# Fitting an antibody to a DUF3846 domain

A lysine on a short helix marks the middle of this site on a DUF3846 domain-containing protein from Enterobacteriaceae. Around it lie several glutamates, an exposed leucine and a patch of aliphatic side chains.

Target sequence: MALLISADDRITRLSPLDLEGSRDNDGAFSLADMQQLVGGYIEAVKLNPVIVHENIRYCWLIINEEGKLLSLPVNKNATLLVKSVISPGDYIVGNALMLEETEFQ

Starting antibody Fv: VH: EVQLQESGPSLVKPSQTLSLTCSVTGDSSTNGSWNWIRKFPGNKLEYMGYISSSGRPHYNPSLESRISITRDTSKNQYYLQLNSVTTEDTATYFCARYRNFSDIWYWGQGTTLTVSS VL: QAVVTQESALTTSPGETVTLTCRSSTGAVAGGHPINWVQEKPDHLFTGLIGGTRYRIPGVPARFSGSLIGDKAALTITGAQTEDEAIYFCALAYGGLVVFGGGTKLTVL

Modelled complex:
Amino acid sequence: MALLISADDRITRLSPLDLEGSRDNDGAFSLADMQQLVGGYIEAVKLNPVIVHENIRYCWLIINEEGKLLSLPVNKNATLLVKSVISPGDYIVGNALMLEETEFQ
Amino acid sequence: EVQLQESGPSLVKPSQTLSLTCSVTGDSSTNGSWNWIRKFPGNKLEYMGYISSSGRPHYNPSLESRISITRDTSKNQYYLQLNSVTTEDTATYFCARYRNFSDIWYWGQGTTLTVSS
Amino acid sequence: QAVVTQESALTTSPGETVTLTCRSSTGAVAGGHPINWVQEKPDHLFTGLIGGTRYRIPGVPARFSGSLIGDKAALTITGAQTEDEAIYFCALAYGGLVVFGGGTKLTVL
């Protein structure tokens, strides 16, 4: 089950099975659905180390690849959740999607 | 290591179209944004626009009527066209790659283009 | 349209602390829009120094720091060195565009 972290402080759990474009995609989100969730073209970041949150292992962070150029809002919740894999003082902008290993093809 | 190299003519006549190529080596990925920036005489920088990984361009409104940014992913090349040039378009032109997650810019070496009759 | 204003020139000496500033006409800097700082050395050598107003890019010497002072973004060089003689641009990302300041020429004598 993935974690959708919106820049407006909402955190939502989501499965590929909940989305029409992804329910027949072998347990992974489709590109089109990921693009819609982040509101643009995606950048996929492999999390190393993996991030464990509420007993779920997140292996991927999906964000808007243009987010900083577009000056999208800072995502405080996403920034805190991934602080172990970003440089001190760096940040995440826009909506973020955290995926388990099998949810990203 | 990522390397960017601009190429094209060094002289263009007024009213003609300026055309430049950015060749990328050391990275065959199309991810990130691919940007064109120019530096005028007198050390002023102007951001011209970019093309995203999906191939959708975004332009500075001051240039929107004259500019085109395109790519050929099979050649790993990015192109700038600027129509109807004047002597005010004389500048050093840079291509630049930007990666959003790391907030890192990779700049080309620049190519100087003169608009003169 | 946004205008980003910088000092045109500053002079410092080796070992001194110098601060360069960057202000937007729209107040976007004061409103928290991030500022990038870029160094230009001879033969068009551009190097990113600071992203996100405060984030020092990996590999950049620790003497460079970014901050917000009042309504301005600031680049501070603590213990300037002769190789820091360069032109410094601030850059404001807004709406898929980058707006550059006029650049500050730093002389280290």

The structures here are computed rather than measured, so read every effect on binding as a prediction. Heavy and light chain residues carry the prefixes H: and L:, target residues have none, and numbering is sequential along each chain.

At the start, CDR-H3 sits against that lysine, K68. H:N100 hydrogen bonds to E43 and the backbone of N64, G67 and K68, while H:F101 nestles among V45, L61, I63, I86 and I92. Each variant is built on, and compared with, the best design so far: the incumbent.

## 1. H:R56L and L:A93R

Swapping H:R56L in CDR-H2 and L:A93R in CDR-L3 gives a variant that ranks worse. The leucine gives up a marginal contact with Y41. The new arginine hydrogen bonds to Y91, but the alanine's packing against L69 goes, as does the backbone bond between L:G96 and L69. A looser hold on L69 may be the cause, though either swap could contribute. The starting design stays.

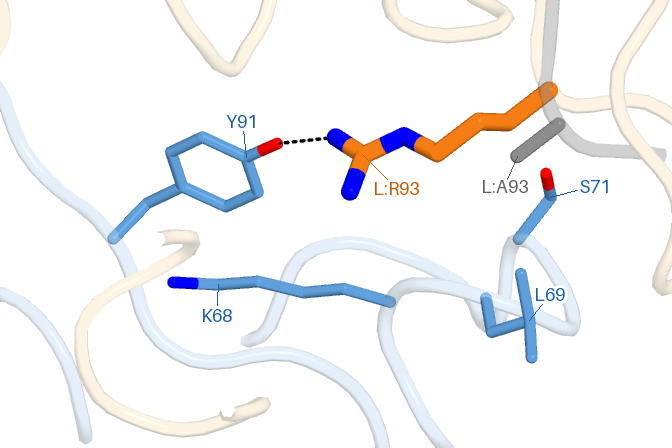
L:A93R, with the old side chain in gray, the new one in orange and target residues K68, L69, S71 and Y91 in blue. Dashes in these pictures mark polar contacts in a single prediction; the text counts only contacts that most of the models share.

## 2. L:A93Y

On its own, L:A93Y is predicted to strengthen binding. The tyrosine keeps the alanine's L69 contact and backbone bond to S71, and extends to K68. L:H33 and L:P34 now settle against S71, although H:W105 leaves L69. The ring probably helps by covering more of the helix, since much of a lysine side chain is hydrocarbon. This variant becomes the incumbent.

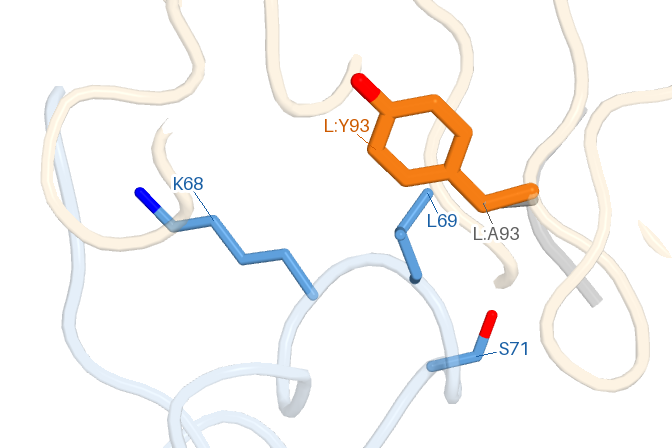
L:A93Y beside target residues K68, L69 and S71.

## 3. H:N100D and L:Y93A

Pairing H:N100D with the reversion L:Y93A ranks far worse, and both are dropped. The antibody can no longer be placed reliably, so its new contacts are unknown. Removing the tyrosine undoes the previous gain, but the size of the fall suggests an added cost: aspartate lacks the amide's hydrogen bond donor and would put negative charge beside E43 and E65.

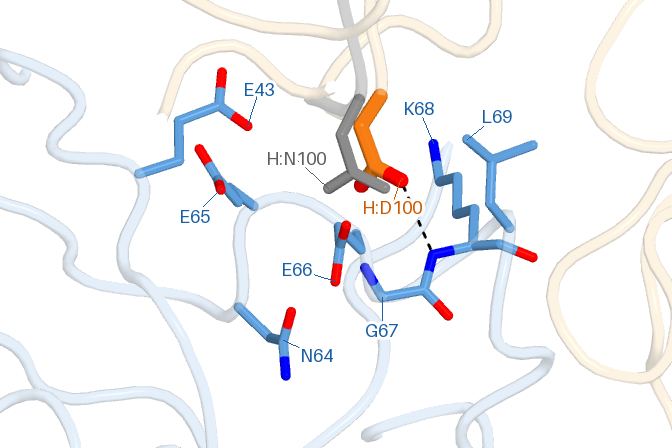
H:N100D with target residues E43 and N64 through L69.

## 4. H:S33R, H:R56I, L:P58A and L:G96A

Together, H:S33R in CDR-H1, H:R56I, L:P58A in CDR-L2 and L:G96A in CDR-L3 are predicted to weaken binding greatly. Of the old residues, only L:G96 makes a firm contact, its backbone bond to L69. With no dependable model of the new complex, the contacts cannot explain the loss. The incumbent stands.

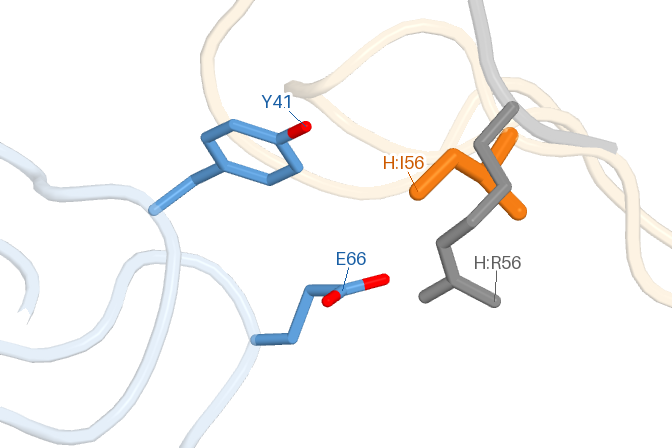
H:R56I near target residues Y41 and E66, with the variant laid onto the earlier design's pose.

## 5. H:S33L, H:S53R, L:G96W and L:L97E

The variant carrying H:S33L, H:S53R, L:G96W and L:L97E ranks about level with the incumbent and is not kept. H:L33 gains packing against E65 and E66, while H:R53 in CDR-H2 forfeits the serine's hydrogen bond to E65. L:W96 trades the backbone bond to L69 for contact with E66 and L70, and L:E97, like the leucine before it, only grazes L69. Added packing may simply offset lost hydrogen bonds.

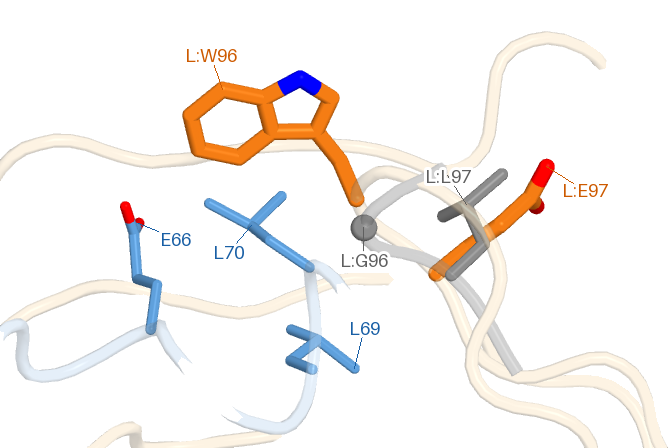
L:G96W and L:L97E with target residues E66, L69 and L70.

## 6. L:P34Y and L:Y55H

With L:P34Y in CDR-L1 and L:Y55H in CDR-L2, the design ranks better. Where proline meets only S71, tyrosine lies against K68, S71, Y91 and V93 and hydrogen bonds to the L72 backbone. L:H55 stays on G89 and D90 and turns the S87 contact into a hydrogen bond. Further bonds appear from H:H58 to E66 and from the L:G52 backbone to Y91. Filling the space beside Y91 is an attractive explanation, but the histidine may share the credit. Both swaps carry forward.

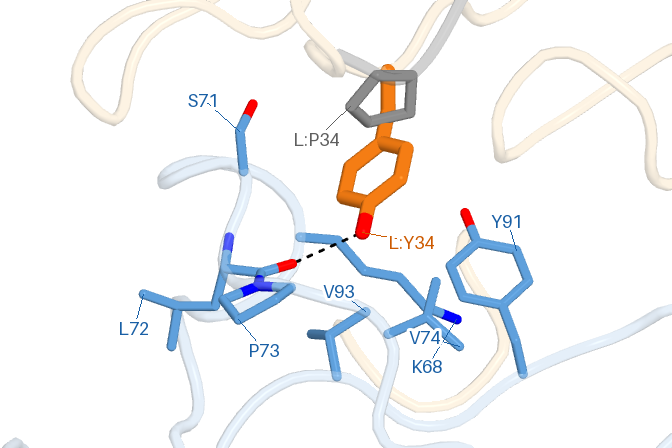
L:P34Y among target residues K68, S71, L72, Y91 and V93.

## 7. H:S53L, H:N100R, H:S102A and L:Y34R

Predicted binding weakens sharply with H:S53L, H:N100R, H:S102A and L:Y34R. H:R100 loses the asparagine's whole hydrogen bond network and merely brushes E65. The other new residues make no lasting contact, and H:F101 slips from E43 and L61. Arginine might seem suited to these glutamates, but it is probably too long for the asparagine's niche, though the variant does not isolate that effect. Nothing is retained.

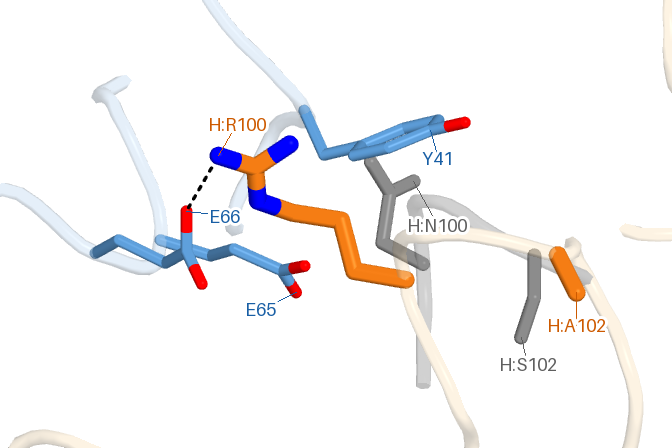
H:N100R and H:S102A near target residues Y41, E65 and E66, with the old binder laid onto the new pose.

## 8. H:R56N, L:Y34F, L:G52V and L:Y94M

Combining H:R56N, L:Y34F, L:G52V and L:Y94M ranks far worse, leaving the incumbent in place. There, H:R56 rests on Y41, L:Y34 bonds to L72, the backbone of L:G52 in CDR-L2 bonds to Y91, and L:Y94 skims L69. The variant's placement is too uncertain for comparison. Valine might crowd Y91 where glycine fits, but that is conjecture.

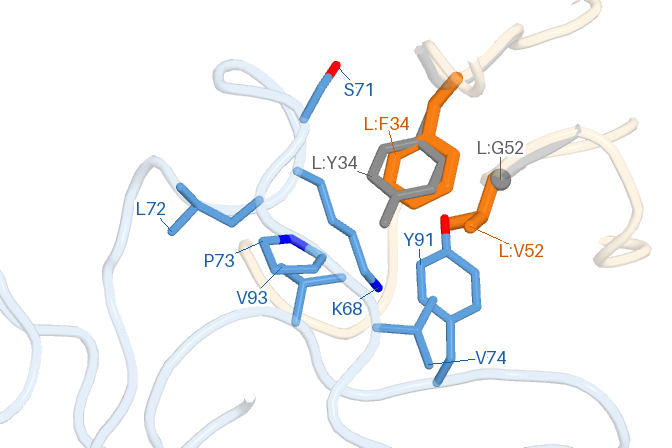
L:Y34F and L:G52V near target residues K68, L72, Y91 and V93, with the variant laid onto the earlier design's pose.

## 9. H:R56S and H:D103L

The swaps H:R56S and H:D103L are predicted to weaken binding substantially and are discarded. Serine hardly reaches Y41, on which the arginine rests. In CDR-H3, the aspartate's contact with K68 gives way to glancing approaches to K68, D90 and Y91. Each swap removes a charge that complements its surroundings, negative near K68 and positive near the glutamates, which may explain so large a loss from modest contact changes.

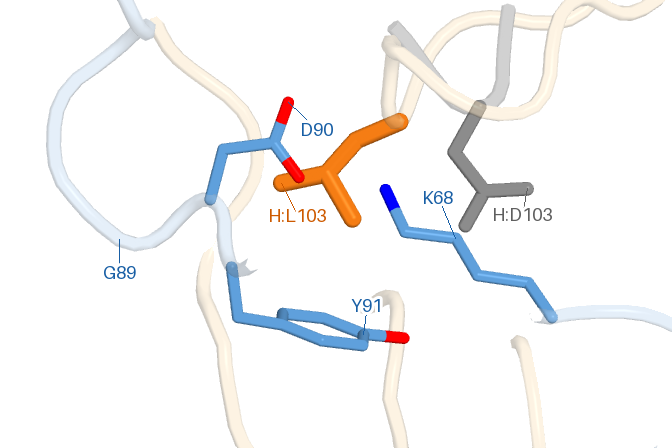
H:D103L with target residues K68, G89, D90 and Y91.

## 10. H:Y50N, H:N100E, H:F101D and L:Y34H

A variant with H:Y50N, H:N100E, H:F101D and L:Y34H ranks far worse and is set aside. The antibody docks differently: H:E100 lies unfavorably close to D24, and L:H34 meets D18, L19, E20 and Q36. The bond from H:Y50 to E66 and all the phenylalanine's packing are gone. Carboxylates presumably suit neither the acidic nor the greasy part of the original site.

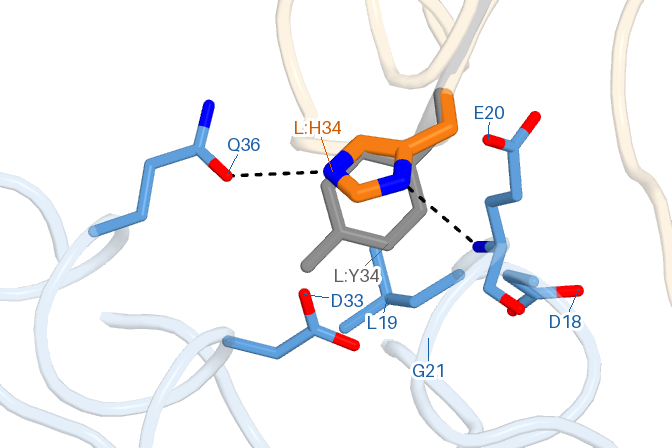
L:Y34H near target residues D18, L19, E20 and Q36, with the old binder laid onto the new pose.

## 11. H:Y98K, H:N100M, H:D103N and L:Y93T

Introducing H:Y98K, H:N100M, H:D103N and L:Y93T greatly weakens predicted binding, so the incumbent holds. Every replaced residue contacts K68 or L69, and no trustworthy arrangement emerges without them. Stripping aromatic cover, hydrogen bonding and a complementary charge from one helix is a plausible cause, though the shares cannot be separated.

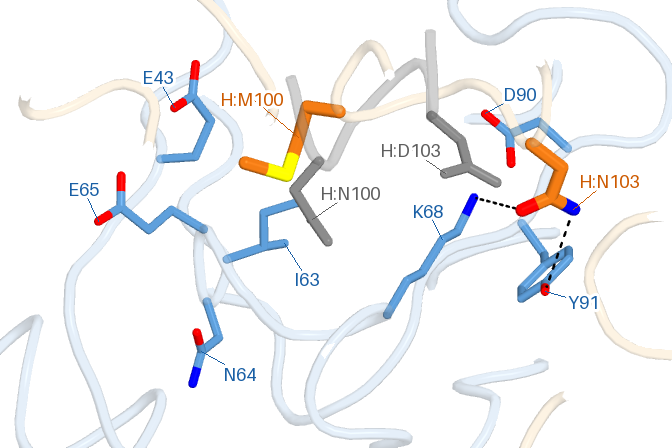
H:N100M and H:D103N with target residues including E43, N64, E65, K68 and D90.

## 12. H:F101V and L:Y34R

The pair H:F101V and L:Y34R ranks worse and is not adopted. Valine preserves the backbone bonds to E43 and K68 and still touches V45 and I63, but falls short of L61, I86 and I92. Arginine keeps the L72 bond and the Y91 contact while losing K68, S71 and V93. Thinner packing at both positions is the likely cost, despite a new bond from H:N31 to the A44 backbone.

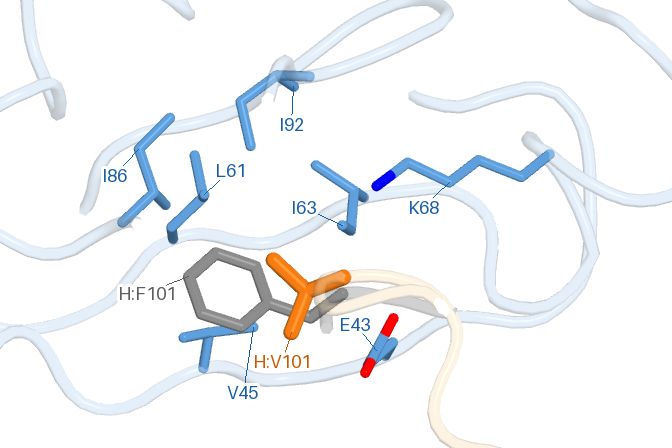
H:F101V among target residues V45, L61, I63, I86 and I92.

## 13. L:Y34L

The single swap L:Y34L leaves predicted binding essentially unchanged. Leucine still covers K68, S71 and Y91 and adds a backbone bond to S71, while giving up V93 and the bond to L72. This suggests that hydrophobic bulk serves here and the tyrosine hydroxyl is dispensable. The incumbent keeps its tyrosine.

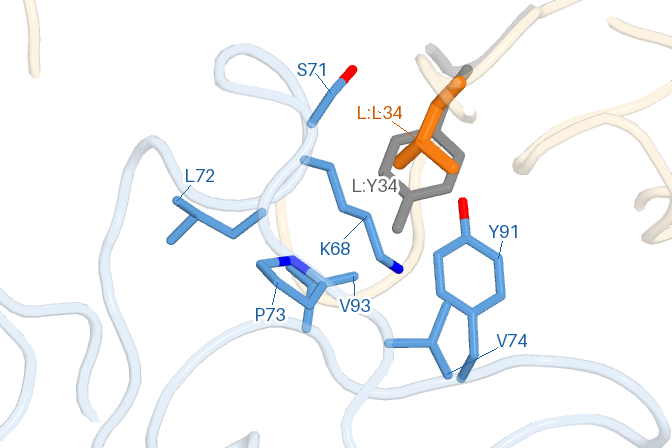
L:Y34L with target residues K68, S71, L72, Y91 and V93.

## 14. L:Y34T and L:G52P

Binding is predicted to weaken with L:Y34T and L:G52P, and neither is kept. Threonine hydrogen bonds to Y91 but loses the tyrosine's broad packing. Proline, which has no backbone NH, exchanges the glycine's bond to Y91 for contact with D90 and Y91. Either the smaller side chain or the altered backbone could be responsible.

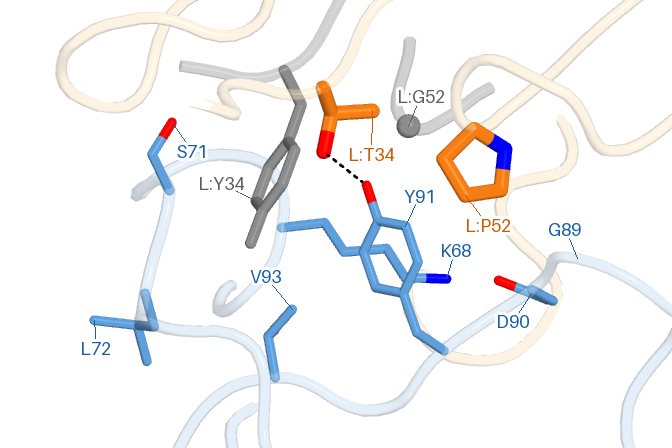
L:Y34T and L:G52P with target residues including K68, S71, D90 and Y91.

## 15. H:N31S, H:S33L, H:S102D and L:G95N

Combining H:N31S, H:S33L, H:S102D and L:G95N ranks better and gives a new incumbent. Only H:L33 gains a firm contact, against E65. H:S31 stays clear of the target, while H:D102 and L:N95 remain at its fringe. Nearby, H:R56 forms a salt bridge with E65, H:S53 and H:H58 lose their glutamate bonds, and H:N100 now engages E43 through its backbone. The reorganization around E65 may drive the gain, but H:S33L also appears in the level-ranking variant 5, so it cannot take the credit alone.

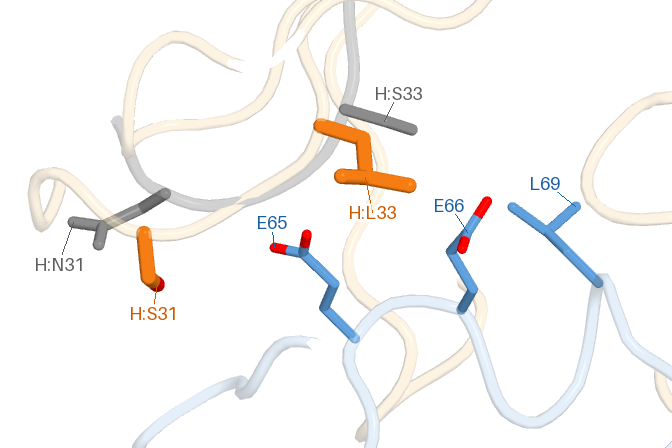
H:S33L and H:N31S with target residues E65, E66 and L69.

## 16. H:Y50H

In CDR-H2, H:Y50H ranks about the same, so the tyrosine stays. Histidine reproduces both its hydrogen bond and its packing with E66. The salt bridge from H:R56 to E65 disappears, while H:S52 bonds to E65, H:H58 bonds to E66 and H:S54 meets Y41. Either polar ring seems adequate.

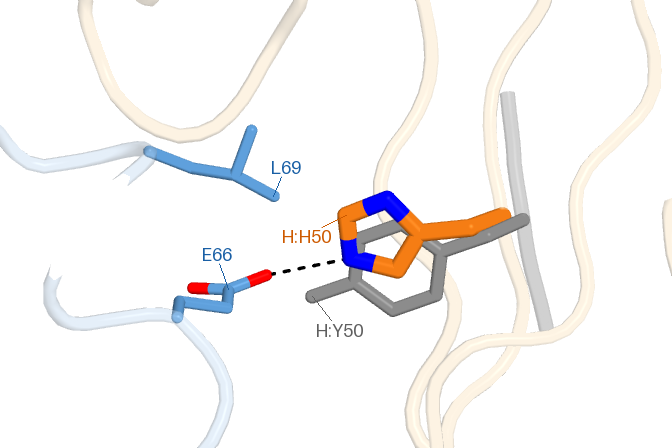
H:Y50H beside target residues E66 and L69.

## What this target wants

The best design overall is variant 15, which ranks far better than the start and has a confidently modelled interface. It carries H:N31S, H:S33L, H:S102D, L:P34Y, L:Y55H, L:A93Y and L:G95N.

Final sequence: VH: EVQLQESGPSLVKPSQTLSLTCSVTGDSSTSGLWNWIRKFPGNKLEYMGYISSSGRPHYNPSLESRISITRDTSKNQYYLQLNSVTTEDTATYFCARYRNFDDIWYWGQGTTLTVSS VL: QAVVTQESALTTSPGETVTLTCRSSTGAVAGGHYINWVQEKPDHLFTGLIGGTRHRIPGVPARFSGSLIGDKAALTITGAQTEDEAIYFCALYYNGLVVFGGGTKLTVL

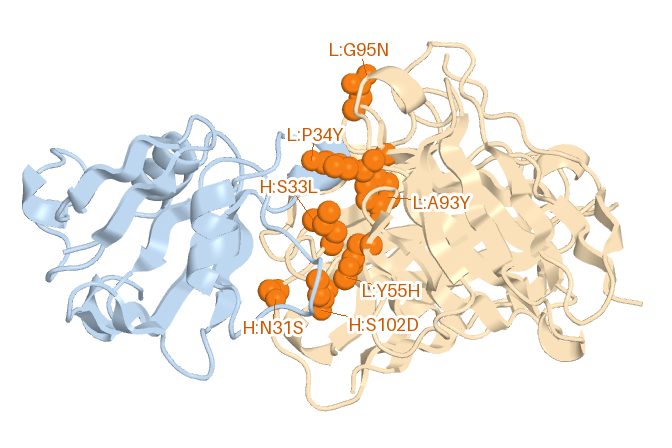
The whole final complex, with the target in pale blue, the binder in pale orange and side chains that differ from the start as orange spheres.

The predictions favor keeping the CDR-H3 core: a compact, neutral amide at H:N100 for the target backbone, a large hydrophobic ring at H:F101 for the aliphatic patch, and an acid at H:D103 beside K68. Every variant that changes one of these ranks worse or far worse, although each also carries other swaps.

In the light chain, they favor broader packing around the helix. L:Y93 over K68 and L69 is the only gain traced to a single swap. L:Y34 can be either tyrosine or leucine, and the best design supports it with L:G52 beside Y91 and L:H55 bonding to S87. Facing E65 and E66, the favored combination is a polar ring at H:Y50, a positive charge at H:R56 and nonpolar packing from H:L33.

The combined swaps suggest avoiding charged or long replacements for H:N100, small or acidic ones for H:F101, short polar or charged ones for L:Y34, and added bulk at L:G52. A new hydrogen bond elsewhere does not appear to repay lost packing around K68 and L69.